How does a small protein grip a surface where oily side chains sit among polar groups and exposed backbone? That was the problem posed by this site on FabZ, a 3-hydroxyacyl-[acyl-carrier-protein] dehydratase from Ligilactobacillus. The starting binder had 63 residues, forming two helices joined by a long loop. All structures and binding effects here were computed, not measured.

Target sequence: MLPHRYPLLLIDRIEELEPGKSARALRCVTEQEALFTEQGSAVLSETLVIGSLAQTGACALLTLPEFVGETAYFGGIKAAEFMCPVYPRDVLELEVKLEKIKSSIGSGKATAKVAGQVVCLTELAFMIG

Starting binder: GVSEEELEEMQREAIRLAQKLSKKEYSKYGKKLSYDSKAFRKVINLFLKLFQLYRRLYYDKNN

The first variant put isoleucine in place of Leu7, threonine in place of Leu48 and valine in place of Phe51. Judged against the start, predicted binding diminished. Leu48 and Phe51, on the second helix, had flanked target Gln55. Smaller side chains may have underfilled that surface, but no reliable pose emerged.

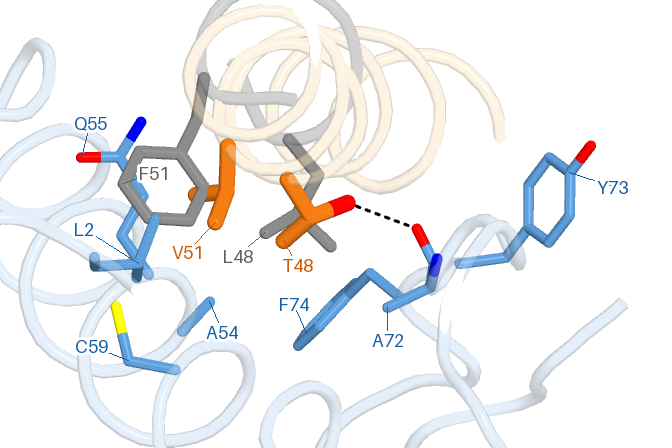
Threonine in place of Leu48 and valine in place of Phe51 (old side chains gray, new orange), near target Gln55 and Phe74 (blue). Dashes in these pictures mark polar contacts in a single prediction; only those that persist from model to model count as bonds in the text.

Proline in place of Ala18, isoleucine in place of Tyr26 and tyrosine in place of Phe51 were expected to lower affinity. Ala18 had touched target Thr47, and Tyr26 had hydrogen-bonded to target Gln39. Proline can disrupt helices and isoleucine lacks a hydroxyl, though the uncertain pose left the cause open.

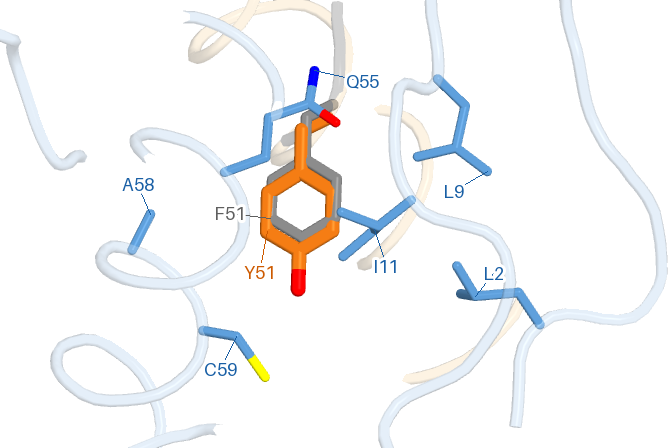
Tyrosine in place of Phe51, near target Leu2, Gln55 and Cys59.

Glutamine in place of Phe47 outperformed the start in predicted binding and became the current lead. The second-helix ring had rested on target Leu10 and Leu48. Glutamine still touched the latter and added a hydrogen bond to its backbone, suggesting that this oily patch had use for a polar partner.

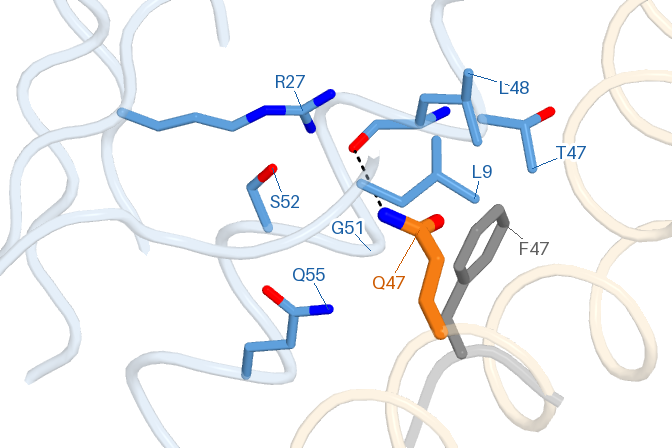
Glutamine in place of Phe47, near target Leu9, Leu48 and Gly51.

The computed verdict on leucine in place of Ile44, asparagine in place of Phe51 and arginine in place of Tyr58 was a large loss. The original residues had covered hydrophobic target residues, including Ile50, Ile11 and Pro3 respectively. The polar replacements may have suited these poorly, but no dependable pose was found.

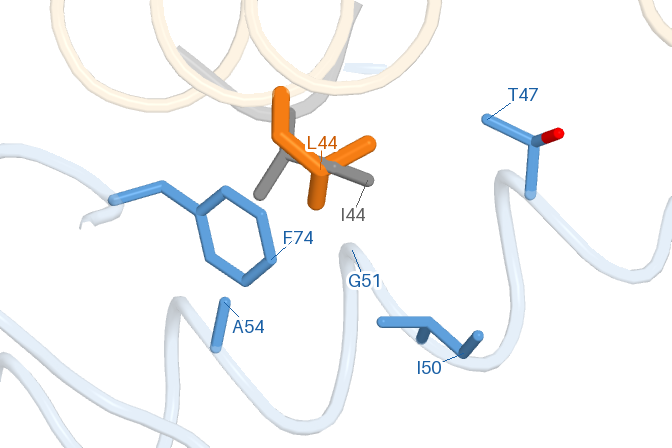
Leucine in place of Ile44, near target Ile50 and Phe74.

With valine in place of Leu21 and leucine in place of Tyr26, predicted affinity declined. Leu21 had only grazed target Thr47, while Tyr26 lay against target Thr37. The variant could not be placed reliably, leaving the decline unexplained.

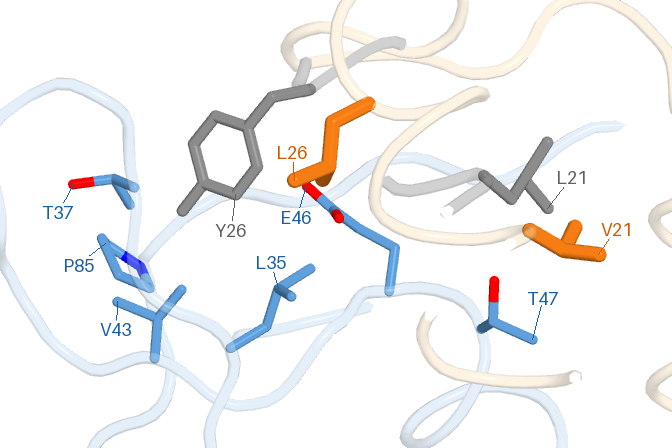
Leucine in place of Tyr26 and valine in place of Leu21, near target Thr37 and Thr47.

Against the current lead, leucine in place of Glu4, phenylalanine in place of Tyr29 and valine in place of Leu48 greatly weakened modelled binding. The pose was uncertain, but shortening binder Leu48 may have pulled it away from target Ala54, Tyr73 and Phe74.

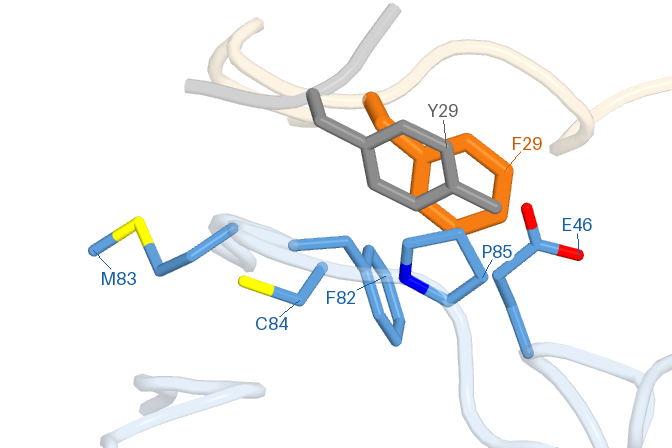
Phenylalanine in place of Tyr29, near target Phe82 through Pro85.

Tryptophan in place of Tyr58 was expected to lower affinity. Near the second helix's end, the larger ring traded target Pro3 for His4, Tyr6 and Pro7. Meanwhile binder Ile15 lost target Leu8 and Leu9, so accommodating the bulk may have disturbed packing elsewhere.

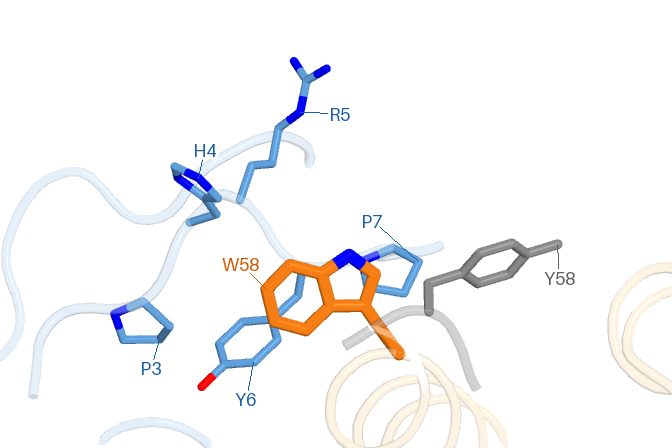
Tryptophan in place of Tyr58, near target Pro3 through Pro7.

Aspartate in place of Ser22, methionine in place of Ile44 and valine in place of Leu50 beat the current lead in predicted binding, and all were kept. In the loop, Asp22 preserved serine's hydrogen bond to target Ser45 and added bonds to Thr47 and the Glu46 backbone, despite that glutamate's like charge. Flexible Met44 stayed against target Ile50 and Phe74. The richer bonding plausibly helped, though no edit was tested alone.

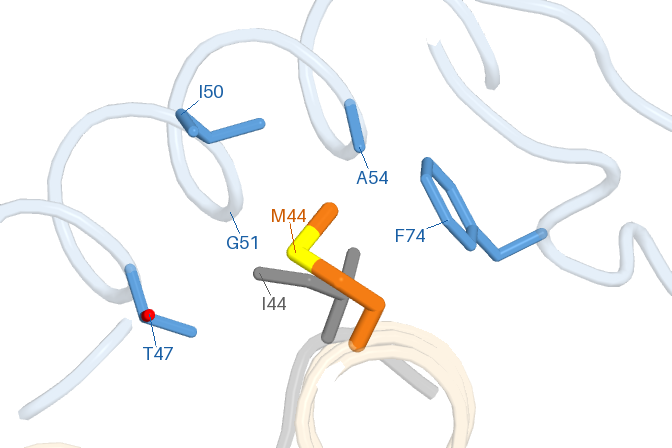
Methionine in place of Ile44, near target Ile50, Gly51 and Phe74.

For arginine in place of Gln11, the prediction was a loss. This first-helix glutamine had hydrogen-bonded to the backbone of target Leu8. Arginine kept only the packing against target Leu9, suggesting that the shorter, neutral amide fitted better.

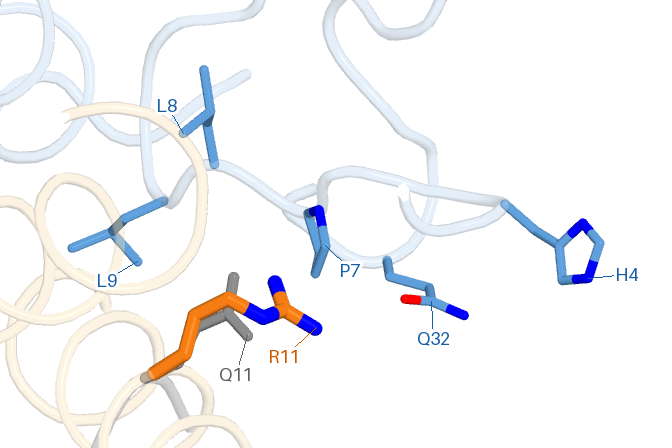
Arginine in place of Gln11, near target Leu8 and Leu9.

With tyrosine in place of Ala18, phenylalanine in place of Tyr29 and methionine in place of Tyr58, computed affinity fell. Phe29 preserved the old ring's contacts, and position 58 had no lasting partner either way. Tyr18 reached target Phe36, but binder Asp22 lost its bond to target Ser45, perhaps through crowding.

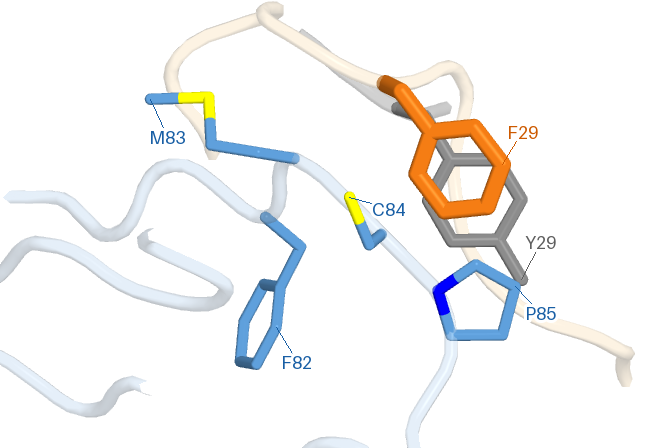
Phenylalanine in place of Tyr29, beside target Phe82 through Pro85.

Judged against the current lead, aspartate in place of Glu25, methionine in place of Leu33 and isoleucine in place of Arg55 improved predicted binding and were carried forward. Ile55 found a nonpolar partner in target Pro3, whereas arginine had only brushed the surface. Met33 kept the backbone bond to target Ala80. Asp25 made no lasting contact, but nearby Lys28 gained a salt bridge to target Glu46. Either new interaction could have contributed.

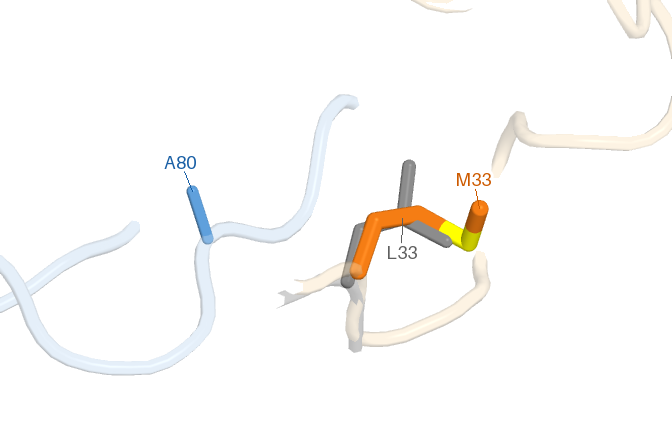
Methionine in place of Leu33, beside target Ala80.

Asparagine in place of Tyr29, tryptophan in place of Tyr35 and asparagine in place of Phe51 were expected to lower affinity sharply. Asn29 let go of target Phe82 through Pro85, Trp35 lost tyrosine's hydrogen bond to target Glu46, and Asn51 retained only target Gln55. Stripping away so much aromatic packing was probably costly.

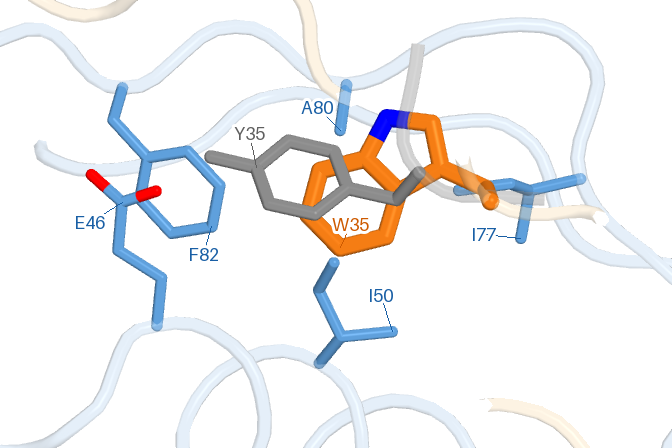
Tryptophan in place of Tyr35, near target Glu46, Ile50 and Phe82.

Valine in place of Ala18 and leucine in place of Phe40 fell far short of the current lead in modelled binding. Val18 kept its packing but lost a backbone hydrogen bond to target Thr47. Leu40 held target Phe74 and Ile77 but missed Thr47 and Ile50, apparently too small to bridge the target's strand and helix.

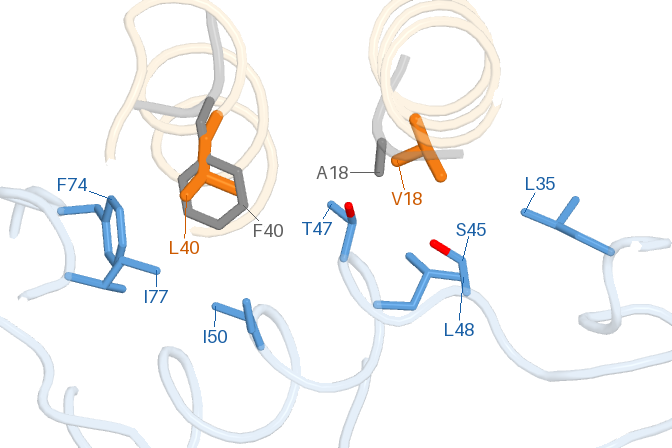
Leucine in place of Phe40 and valine in place of Ala18, near target Thr47, Ile50 and Phe74.

The computed verdict on phenylalanine in place of Glu4, leucine in place of Ile15 and lysine in place of Gly30 was a large loss. Leu15 still touched target Leu48, and Lys30 kept the backbone bond to target Phe82, but binder Lys28 lost its salt bridge. Glycine may have allowed a loop shape that lysine resisted.

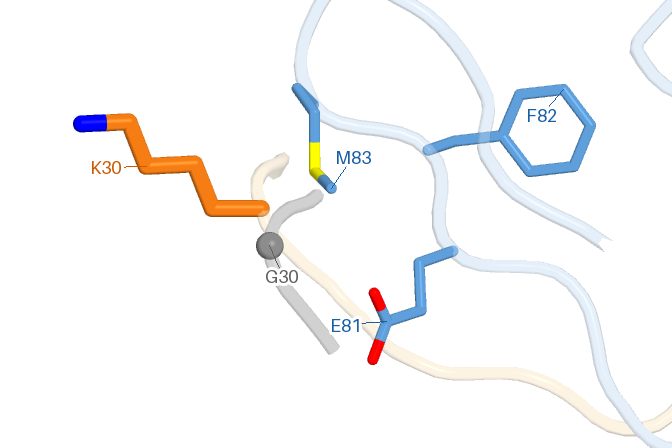
Lysine in place of Gly30, near target Glu81, Phe82 and Met83.

With methionine in place of Asp36, tryptophan in place of Tyr54 and aspartate in place of Tyr59, predicted affinity dropped steeply. Positions 36 and 59 lost hydrogen bonds to the target backbone at Ile77 and Met1, while Trp54 kept target Leu9 but lost Pro3 and Leu8. Any of these could have mattered.

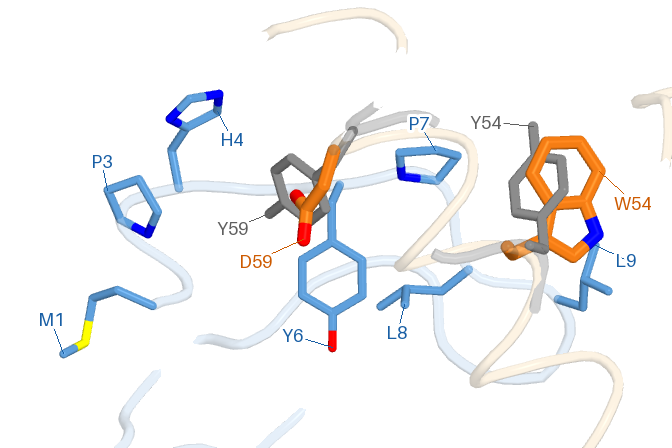
Tryptophan in place of Tyr54 and aspartate in place of Tyr59, near target Met1, Pro3 and Leu9.

Against the current lead, glutamine in place of Glu8 and isoleucine in place of Gln19 improved modelled binding, and both were kept. Gln8 still touched target Leu8 and added Arg5 and a hydrogen bond to the Tyr6 backbone. Ile19 gave up target Leu35, while binder Arg12 gained target Pro3, His4 and Tyr6. The first helix apparently engaged the target's N-terminal loop more fully.

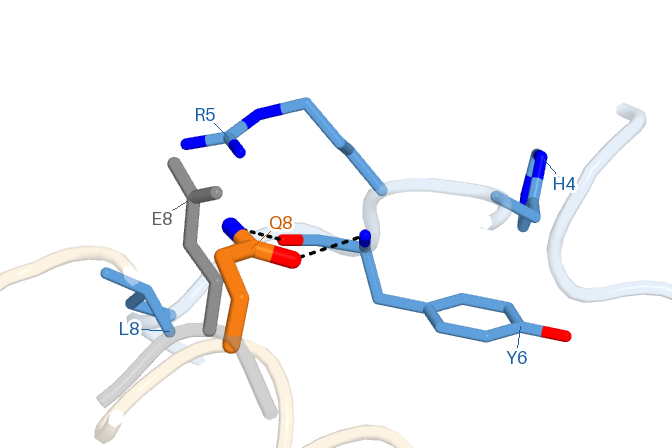
Glutamine in place of Glu8, near target Arg5, Tyr6 and Leu8.

Lysine in place of Arg56 was expected to leave affinity about the same, and was not adopted. Arginine had only skimmed target Gly69 and Glu70, and the similarly charged lysine found no lasting partner, so little seemed at stake.

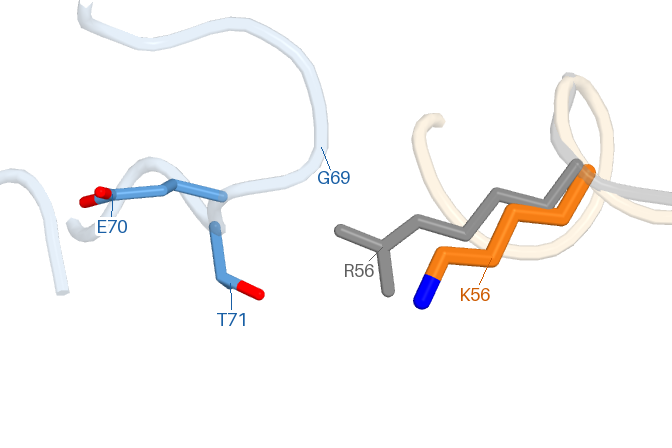
Lysine in place of Arg56, near target Gly69 and Glu70.

The best design therefore carried Gln8, Ile19, Asp22, Asp25, Met33, Met44, Gln47, Val50 and Ile55. It was predicted to bind far better than the start, with a confidently modelled interface.

Final binder: GVSEEELQEMQREAIRLAIKLDKKDYSKYGKKMSYDSKAFRKVMNLQLKVFQLYIRLYYDKNN

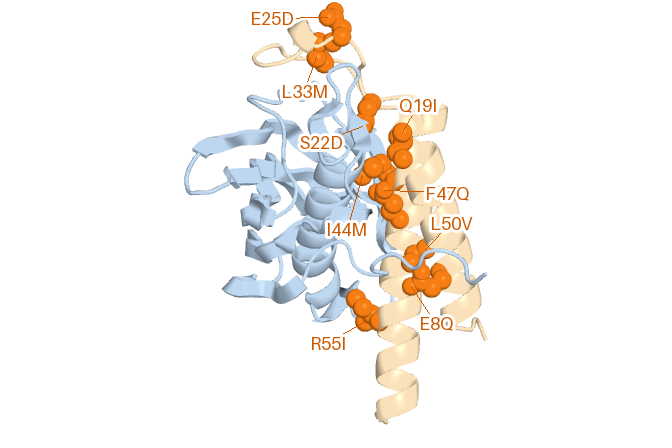
The final complex, with the target pale blue, the binder pale orange and side chains changed from the start as orange spheres.

The predictions favored a hydrophobic face on the binder's second helix: Phe40, Met44, Leu48 and Phe51, covering the target from Thr47 to Cys59 and around Phe74. In the binder's loop, they favored an aromatic ring at 29, tyrosine at 35, and backbone pairing through Gly30 and residue 33. Around that core, they favored polar side chains that could reach the target's backbone, as Gln8, Gln11, Arg12, Asp22 and Asp36 did, along with glutamine over phenylalanine at binder position 47.

They disfavored arginine at binder position 11 and tryptophan at 58. Variants that shrank Phe40 or Leu48, replaced Phe51, or enlarged Ala18 or Gly30 also fared worse, although those edits always came with others, so their individual costs remained uncertain.